# Helix, Strand and Lysine: A Small Binder on a UPF0102 Protein

A binding site that joins a helix to the strands beside it poses a mixed chemical problem. The helix offers nonpolar side chains, but charged ones of both signs stand among them. The strands offer further nonpolar surface and backbone groups able to hydrogen-bond. A binder must bury the first, pair the second and satisfy the third, all with a limited number of residues.

The target here was the UPF0102 protein SAMN06265353_1200, from a bacterium, and the binder was a minibinder of 63 residues with three helices. Nothing was tested at the bench: every structure, contact and change in affinity below was computed by a prediction model.

Target sequence: MKGKRFEDIACAYLESKGYKILRRNFYCKGGEIDIIAIEGDTVVFIEVKGSTKMTFGDPAERIDKRKIERLLRCMEEFLAENPYENVRVDALIVRGKEVEHIKGIEL

Starting binder sequence: MSPRELREFRRRMIRFLSDDDSDASDFEVLRIMFGGRGTLSPRDVREMLRIYREVRRELARRR

In the starting model, the binder's second helix lay over the target's nonpolar surface, with Phe34 against the target's Leu71, Leu72 and Val89. Its third helix followed the target's helix, where Arg53 and Arg56 formed salt bridges with the target's Glu69. The loop between them ran beside a target strand, and Leu40 shared a backbone-to-backbone hydrogen bond with the target's Val87.

Each mutant was compared with the baseline, the best design up to that point. An edit was carried forward only if its mutant was predicted to be better; otherwise the baseline stood unchanged.

## 1. Tyrosine in place of Phe16

Phe16, in the binder's first helix, lay against the target's Lys65 and Ile68, and its backbone hydrogen-bonded to Lys65. The edit put tyrosine in its place.

Relative to the baseline, the predicted affinity was neither raised nor lowered, and the starting design remained the baseline. Tyr16 kept its contact with Ile68 but lost both contacts with Lys65. Tyrosine retains the aromatic ring of phenylalanine, which may be why the exchange was tolerated.

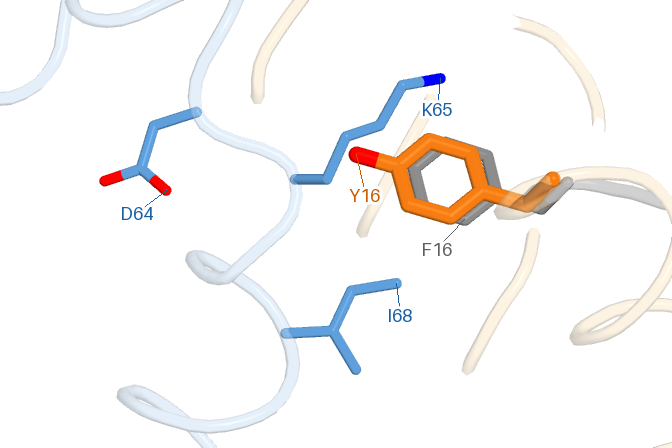
Tyrosine in place of Phe16, with the old side chain in gray, the new one in orange and the target's Asp64, Lys65 and Ile68 in blue. Here and below, any dashes link polar atoms that lie close in one sampled model; a bond that most other predictions lack is treated as absent in the text.

## 2. Phenylalanine in place of Leu30

Leu30, in the binder's second helix, touched the target's Glu47 and Ile105. The edit introduced a larger, aromatic side chain.

The mutant's modelled grip on the target neither tightened nor loosened, so the baseline stood. Phe30 held both earlier contacts and added the target's Val89 and Ala91, while the binder's Phe27 gained Ile102. The added nonpolar contacts brought no predicted benefit, and the contacts alone do not say why.

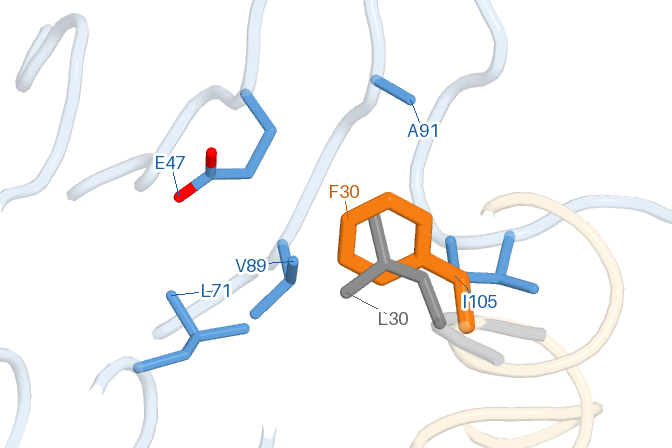
Phenylalanine in place of Leu30, near the target's Glu47, Leu71, Val89, Ala91 and Ile105.

## 3. Serine in place of Ala24, with tyrosine in place of Phe34

Two edits were made together. Ala24, in a binder loop, only grazed the target's Ile63. Phe34, in the second helix, was buried against the target's Leu71, Leu72 and Val89.

No effect on affinity was expected from the pair, and neither edit was kept. Ser24 made only slight contact, with Arg62 and Ile63. Tyr34 gave up both leucines but stayed on Val89, reached Arg88 and Gly104, and used its side chain to hydrogen-bond to the backbone of Val89. That new polar contact may have offset the lost nonpolar ones, though the paired edits cannot be judged separately.

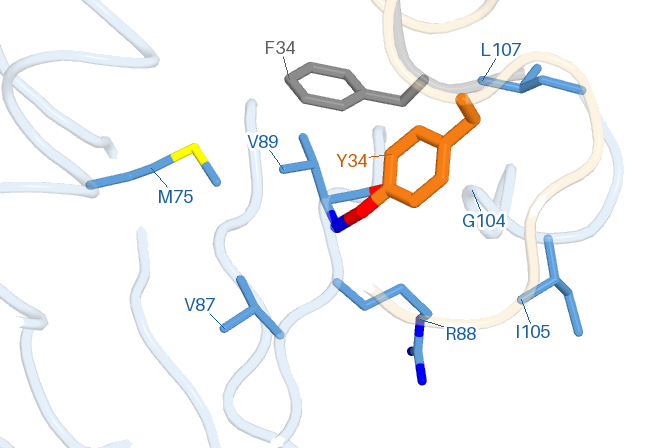
Tyrosine in place of Phe34, near the target's Met75, Val87, Arg88, Val89, Gly104, Ile105 and Leu107.

## 4. Arginine in place of Tyr52

Tyr52, in the binder's third helix, did two jobs. Its side chain hydrogen-bonded to the backbone of the target's Lys65, and it also lay against Ile68 and Glu69. The edit exchanged the aromatic ring for a long, positively charged chain.

With arginine there, the binder was predicted to grip the target more loosely than the baseline did, and tyrosine was retained. The model did not settle on a clear position for Arg52, so its contacts could not be read. The likeliest loss was the aromatic surface that had covered Ile68.

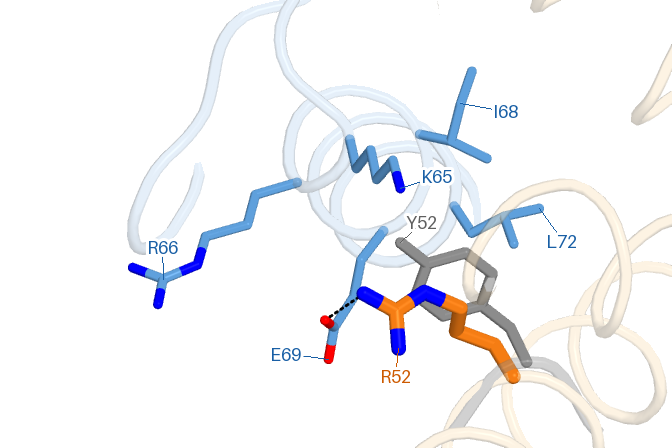
Arginine in place of Tyr52, near the target's Lys65, Arg66, Ile68, Glu69 and Leu72.

## 5. Valine in place of Met33

Met33, in the binder's second helix, reached the target's Ile68 and Leu72. Valine is also nonpolar, but shorter and branched.

Set against the baseline, this mutant was predicted to outperform it, and Val33 became part of the new baseline. Val33 touched Ile68 but no longer Leu72. Nearby, the binder's Phe27 exchanged Lys49, Ala91 and Ile93 for Ile102. The contacts became fewer, so they do not explain the gain; a compact nonpolar side chain may simply have suited the space better.

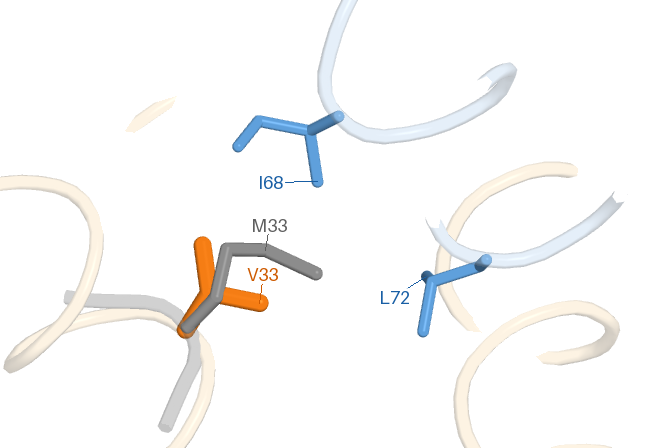
Valine in place of Met33, near the target's Ile68 and Leu72.

## 6. Tyrosine in place of Phe34, with isoleucine in place of Arg37

The tyrosine edit returned, now on the Val33 baseline and with a different partner. Phe34 here touched the target's Leu71, Leu72, Met75 and Val89. Arg37, in the loop after the second helix, had no steady contact with the target.

Relative to the baseline, the predicted affinity was lowered, and both edits were dropped. Tyr34 kept only Val89, and Ile37 still touched nothing steadily. Small gains appeared elsewhere, from the binder's Phe16 to Ile68 and from Thr39 to Asn86. Lost nonpolar contact at position 34 may have contributed, but a similar loss in the third mutant carried no predicted cost, so the blame cannot be assigned to either edit.

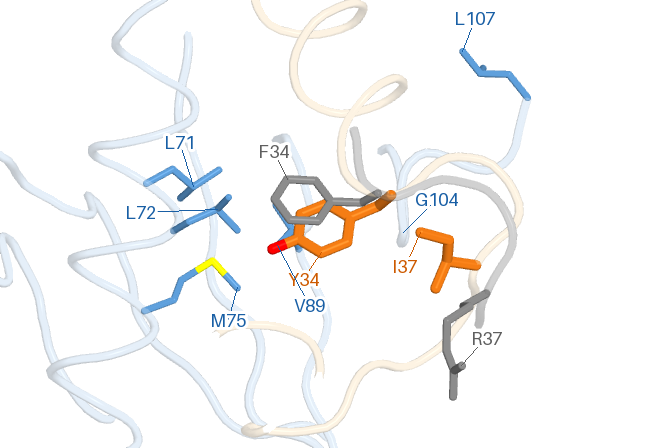
Tyrosine in place of Phe34 and isoleucine in place of Arg37, near the target's Leu71, Leu72, Met75, Val89, Gly104 and Leu107.

## 7. Arginine in place of Tyr52, on the Val33 baseline

This edit was the same as in the fourth mutant, but the binder around it now carried Val33. Tyr52 still hydrogen-bonded through its side chain to the backbone of the target's Lys65 and lay on Ile68 and Glu69.

The mutant's modelled grip on the target loosened, and Tyr52 stayed. This time Arg52 had a clear position. It kept the hydrogen bond to the backbone of Lys65 and formed a salt bridge with Glu69, but lost Ile68. The new charge pair evidently did not compensate in the model, which again points to the aromatic, nonpolar surface of tyrosine as the likely missing element.

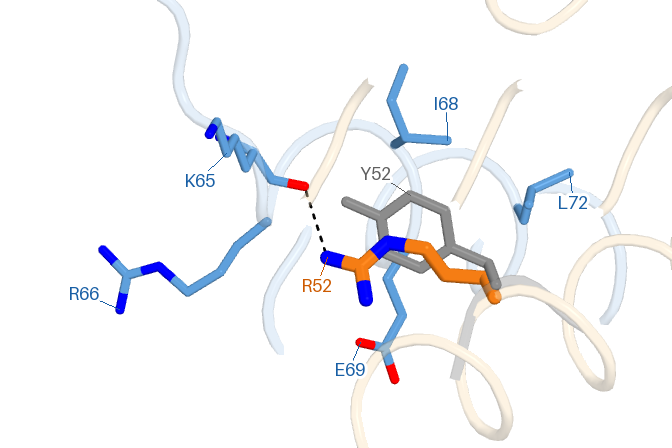
Arginine in place of Tyr52 on the Val33 baseline, near the target's Lys65, Arg66, Ile68, Glu69 and Leu72.

## 8. Leucine in place of Val45

Val45, in the binder's third helix, sat against the target's Met75, Glu76 and Leu79, towards one end of the target's helix. Leucine is nonpolar too, but larger.

The effect on affinity was predicted to be detrimental, and Val45 was kept. Leu45 still met Met75, but it lost Glu76 and Leu79 and turned up against Val87 instead. The extra bulk probably did not fit where valine had been.

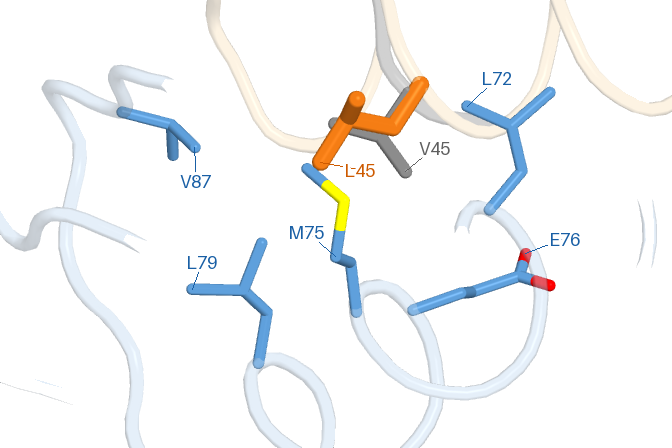
Leucine in place of Val45, near the target's Leu72, Met75, Glu76, Leu79 and Val87.

## 9. Valine in place of Leu30

In the current baseline, the binder's Leu30 made only light contact with the target's Leu71, Val89 and Ala91. The edit shortened this nonpolar side chain.

With valine there, the binder was expected to grip the target more loosely than the baseline did, and leucine remained. Val30 did settle on Val89, and the binder's Met13 and Phe16 both gained Ile68, while Asp26 gained Lys67. These gains do not account for the loss. Valine's smaller nonpolar surface may, since the larger phenylalanine had been tolerated here.

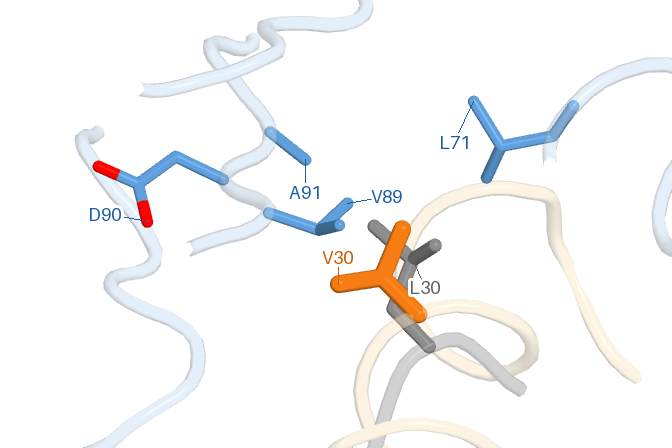
Valine in place of Leu30, near the target's Leu71, Val89, Asp90 and Ala91.

## 10. Glutamate in place of Asp19

Asp19, in the loop after the binder's first helix, met the target through its backbone, which hydrogen-bonded to Lys65. Glutamate carries the same negative charge on a longer chain.

Set against the baseline, the mutant was predicted to match it, and Asp19 was retained. The backbone hydrogen bond to Lys65 remained, while the binder's Leu49 lost Arg73. Because the charge was unchanged and the main contact came from the backbone, a small effect is unsurprising.

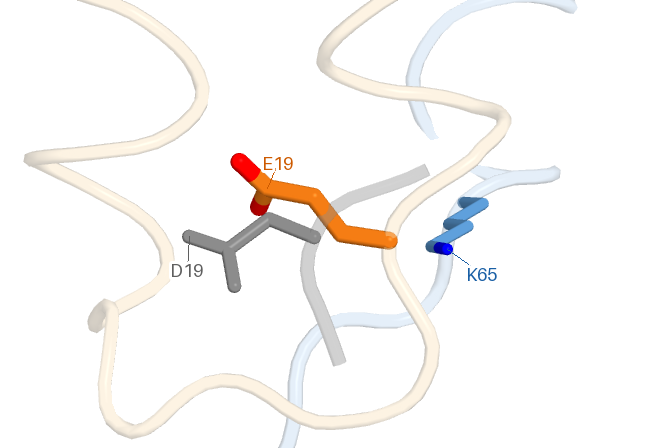
Glutamate in place of Asp19, near the target's Lys65.

## 11. Tryptophan in place of Phe27

Phe27, in the binder's second helix, faced the target's strands and touched Ile102 in the current baseline. The edit installed the largest of the aromatic side chains.

Relative to the baseline, the predicted affinity was neither raised nor lowered, and Phe27 stayed. Trp27 lay against Lys49, Ala91 and Ile93 in place of Ile102, and the binder's Phe16 gained Ile63. One set of largely nonpolar contacts had replaced another, which may explain the even result.

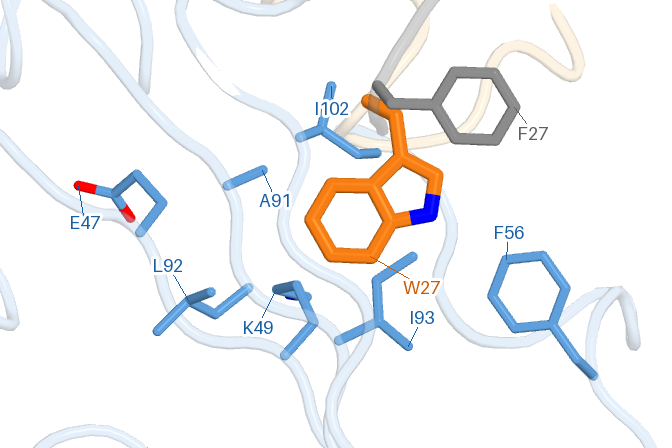
Tryptophan in place of Phe27, near the target's Glu47, Lys49, Phe56, Ala91, Leu92, Ile93 and Ile102.

## 12. Leucine in place of Ala24, with isoleucine in place of Thr39

Both edits fell in binder loops. Ala24 had no steady contact with the target, and Thr39 made only slight contact with the target's Thr42 and Val87.

The modelled grip of the double mutant on the target tightened, and both edits entered the baseline. Leu24 just reached Glu61, while Ile39 lay firmly against Asn86 and Arg88. The binder's Phe16 gained Ile68, and Arg31 lost Leu107. Isoleucine's larger nonpolar surface may have helped beside the strand, but the two edits were never separated, so the credit is shared.

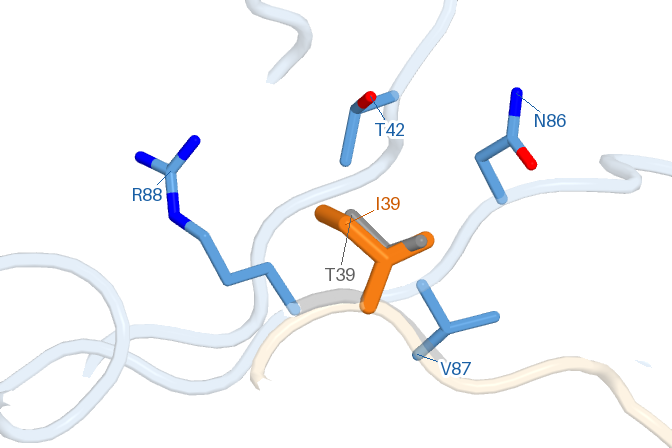
Isoleucine in place of Thr39, near the target's Thr42, Asn86, Val87 and Arg88.

## 13. Leucine in place of Phe27

Phe27 now touched the target's Ala91, Ile93 and Ile102. The edit removed the aromatic ring but kept the position nonpolar.

The effect on affinity was predicted to be beneficial, and Leu27 joined the baseline. Leu27 kept only Ile102, while the binder's Arg31 regained Leu107. Fewer contacts at the edited position do not explain an improvement; possibly the smaller nonpolar side chain was easier to accommodate.

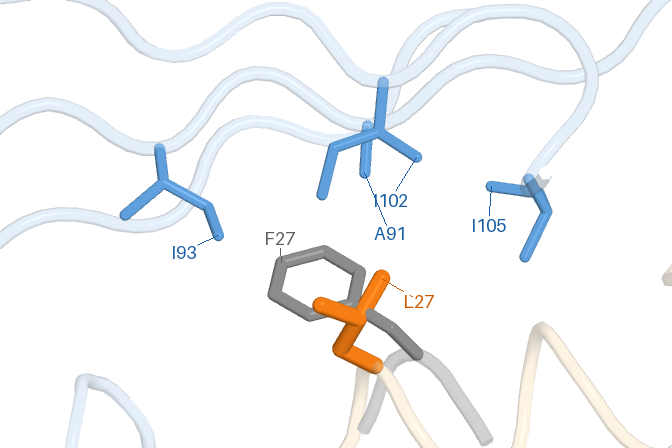
Leucine in place of Phe27, near the target's Ala91, Ile93, Ile102 and Ile105.

## 14. Phenylalanine in place of Arg37

Arg37, in the loop after the binder's second helix, still had no steady contact with the target. The edit replaced its positive charge with an aromatic ring.

With phenylalanine there, the binder was predicted to grip the target more tightly than the baseline did, and the edit was carried forward. Yet Phe37 made no steady contact with the target either, and no other contact changed noticeably. The interface offers no explanation.

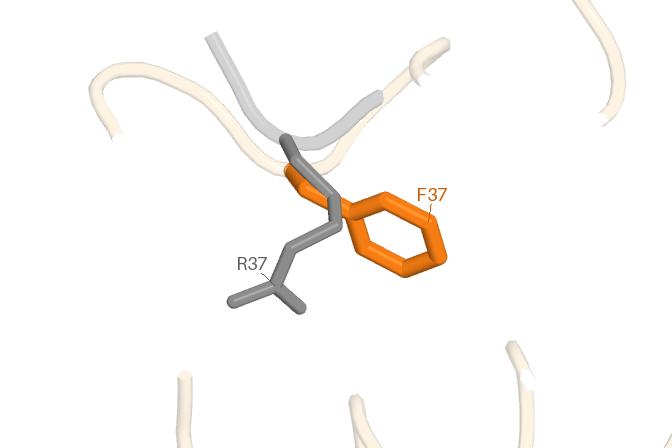
Phenylalanine in place of Arg37, with no target residue close enough to be drawn.

## 15. Alanine in place of Asp21, with histidine in place of Leu40

Asp21, in a binder loop, had no steady contact with the target. Leu40, in the loop before the third helix, shared a backbone-to-backbone hydrogen bond with the target's Val87 and covered that residue with its side chain.

Set against the baseline, the double mutant was predicted to fall far short of it, and neither edit was kept. The backbone bond at position 40 survived, but His40 no longer covered Val87. The binder's Phe16 also lost its backbone hydrogen bond to Lys65, and Leu49 lost Glu69. A polar ring is a plausible mismatch for a valine surface, although the share owed to Ala21 is unknown.

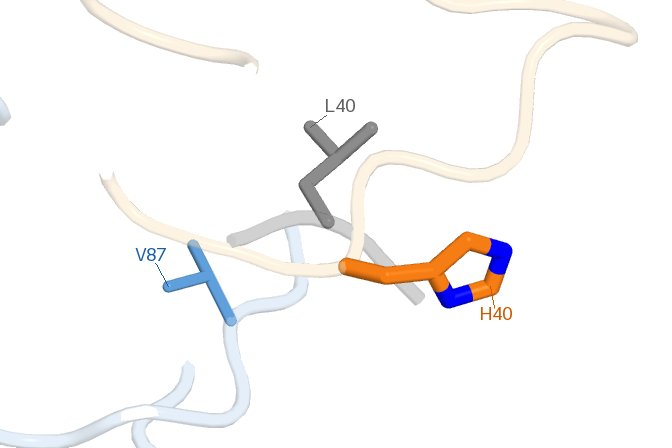
Histidine in place of Leu40, near the target's Val87.

## 16. Tyrosine in place of Ser18

Ser18, in the binder's first helix, had no steady contact with the target. The edit set a large aromatic side chain there.

Relative to the baseline, the predicted affinity was neither raised nor lowered, and serine was retained. Tyr18 made no steady contact either. The one change noted was that the binder's Asp26 no longer sat close to the like-charged Glu61. A side chain that does not meet the target would be expected to matter little here.

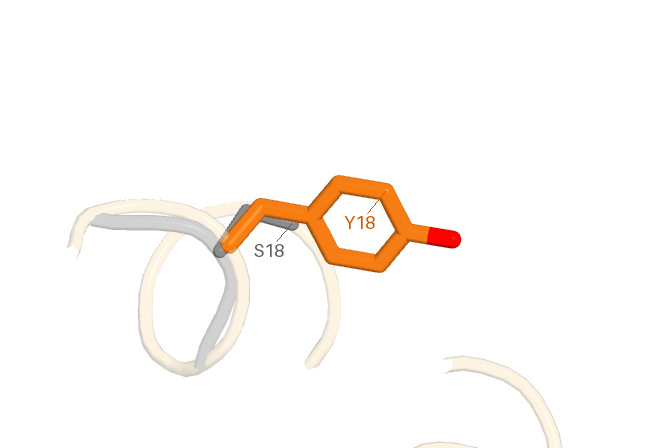
Tyrosine in place of Ser18, with no target residue close enough to be drawn.

## 17. Threonine in place of Val33, with histidine in place of Arg56

Val33 lay against the target's Ile68, and Arg56, in the binder's third helix, formed a salt bridge with Glu69. The paired edits made the first position more polar and took the long charged chain from the second.

The mutant's modelled grip on the target neither tightened nor loosened, and the baseline stood. Thr33 only brushed Ile68, and His56 had no steady contact. The binder's Met13 gained Ile68, Val29 lost Ile63, and Asp26 moved away from Glu61. The binder's Arg53 also pairs with Glu69, which may have softened the loss of Arg56.

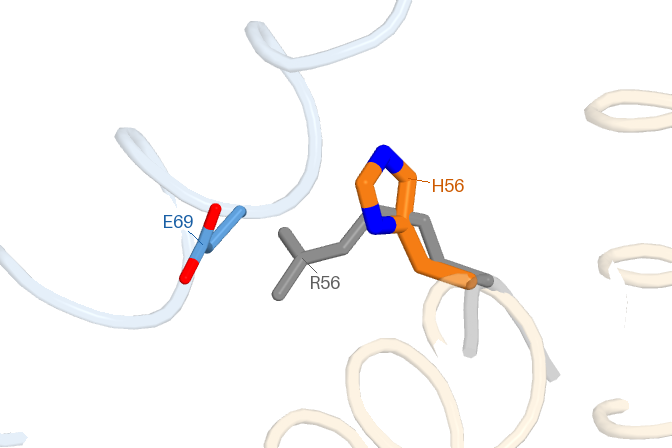
Histidine in place of Arg56, near the target's Glu69.

## The final design

The best design was the baseline reached with Phe37. It carried five edits: Leu24, Leu27, Val33, Phe37 and Ile39. Its affinity was predicted to be far better than that of the starting design.

Final binder sequence: MSPRELREFRRRMIRFLSDDDSDLSDLEVLRIVFGGFGILSPRDVREMLRIYREVRRELARRR

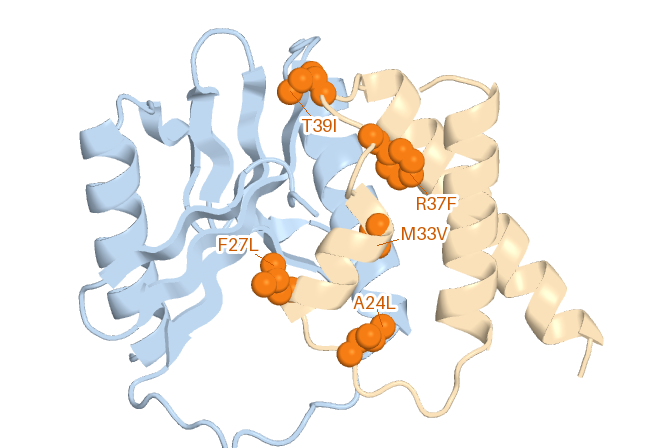
The whole final complex, with the target in pale blue, the binder in pale orange and the side chains that differ from the start as orange spheres.

## What this target wants from a binder

The predictions favored a nonpolar second helix with side chains of fitted size. Position 33 did best with valine, against the target's Ile68. Position 27 favored leucine over phenylalanine or tryptophan. Position 30 accepted leucine or phenylalanine, but not the smaller valine. At position 34, phenylalanine covered the target's Leu71, Leu72, Met75 and Val89; tyrosine was even in one pairing and worse in another, so it remains a doubtful choice.

On the third helix, position 52 called for tyrosine, which joins a hydrogen bond to the backbone of Lys65 with cover for Ile68. Arginine was predicted to be worse both times, even when it paired with Glu69. Position 45 favored valine over the bulkier leucine. Arg53 and Arg56 answered the negative charge of Glu69, although losing Arg56 alongside another edit carried no predicted cost.

Along the strand, leucine at position 40 suited Val87, and a polar replacement there is best avoided, with the caution that histidine was tried only together with Ala21. Isoleucine at position 39 looked favorable beside Asn86 and Arg88, but shared its test with Leu24. Near Lys65, the binder's backbone at positions 16 and 19 did much of the work, and similar side chains were interchangeable there.

Finally, contact alone was a poor guide. Phe37 was predicted to help without touching the target, and Val33 and Leu27 to help while touching less of it. The predictions favored fit and matched polarity over sheer size or added charge.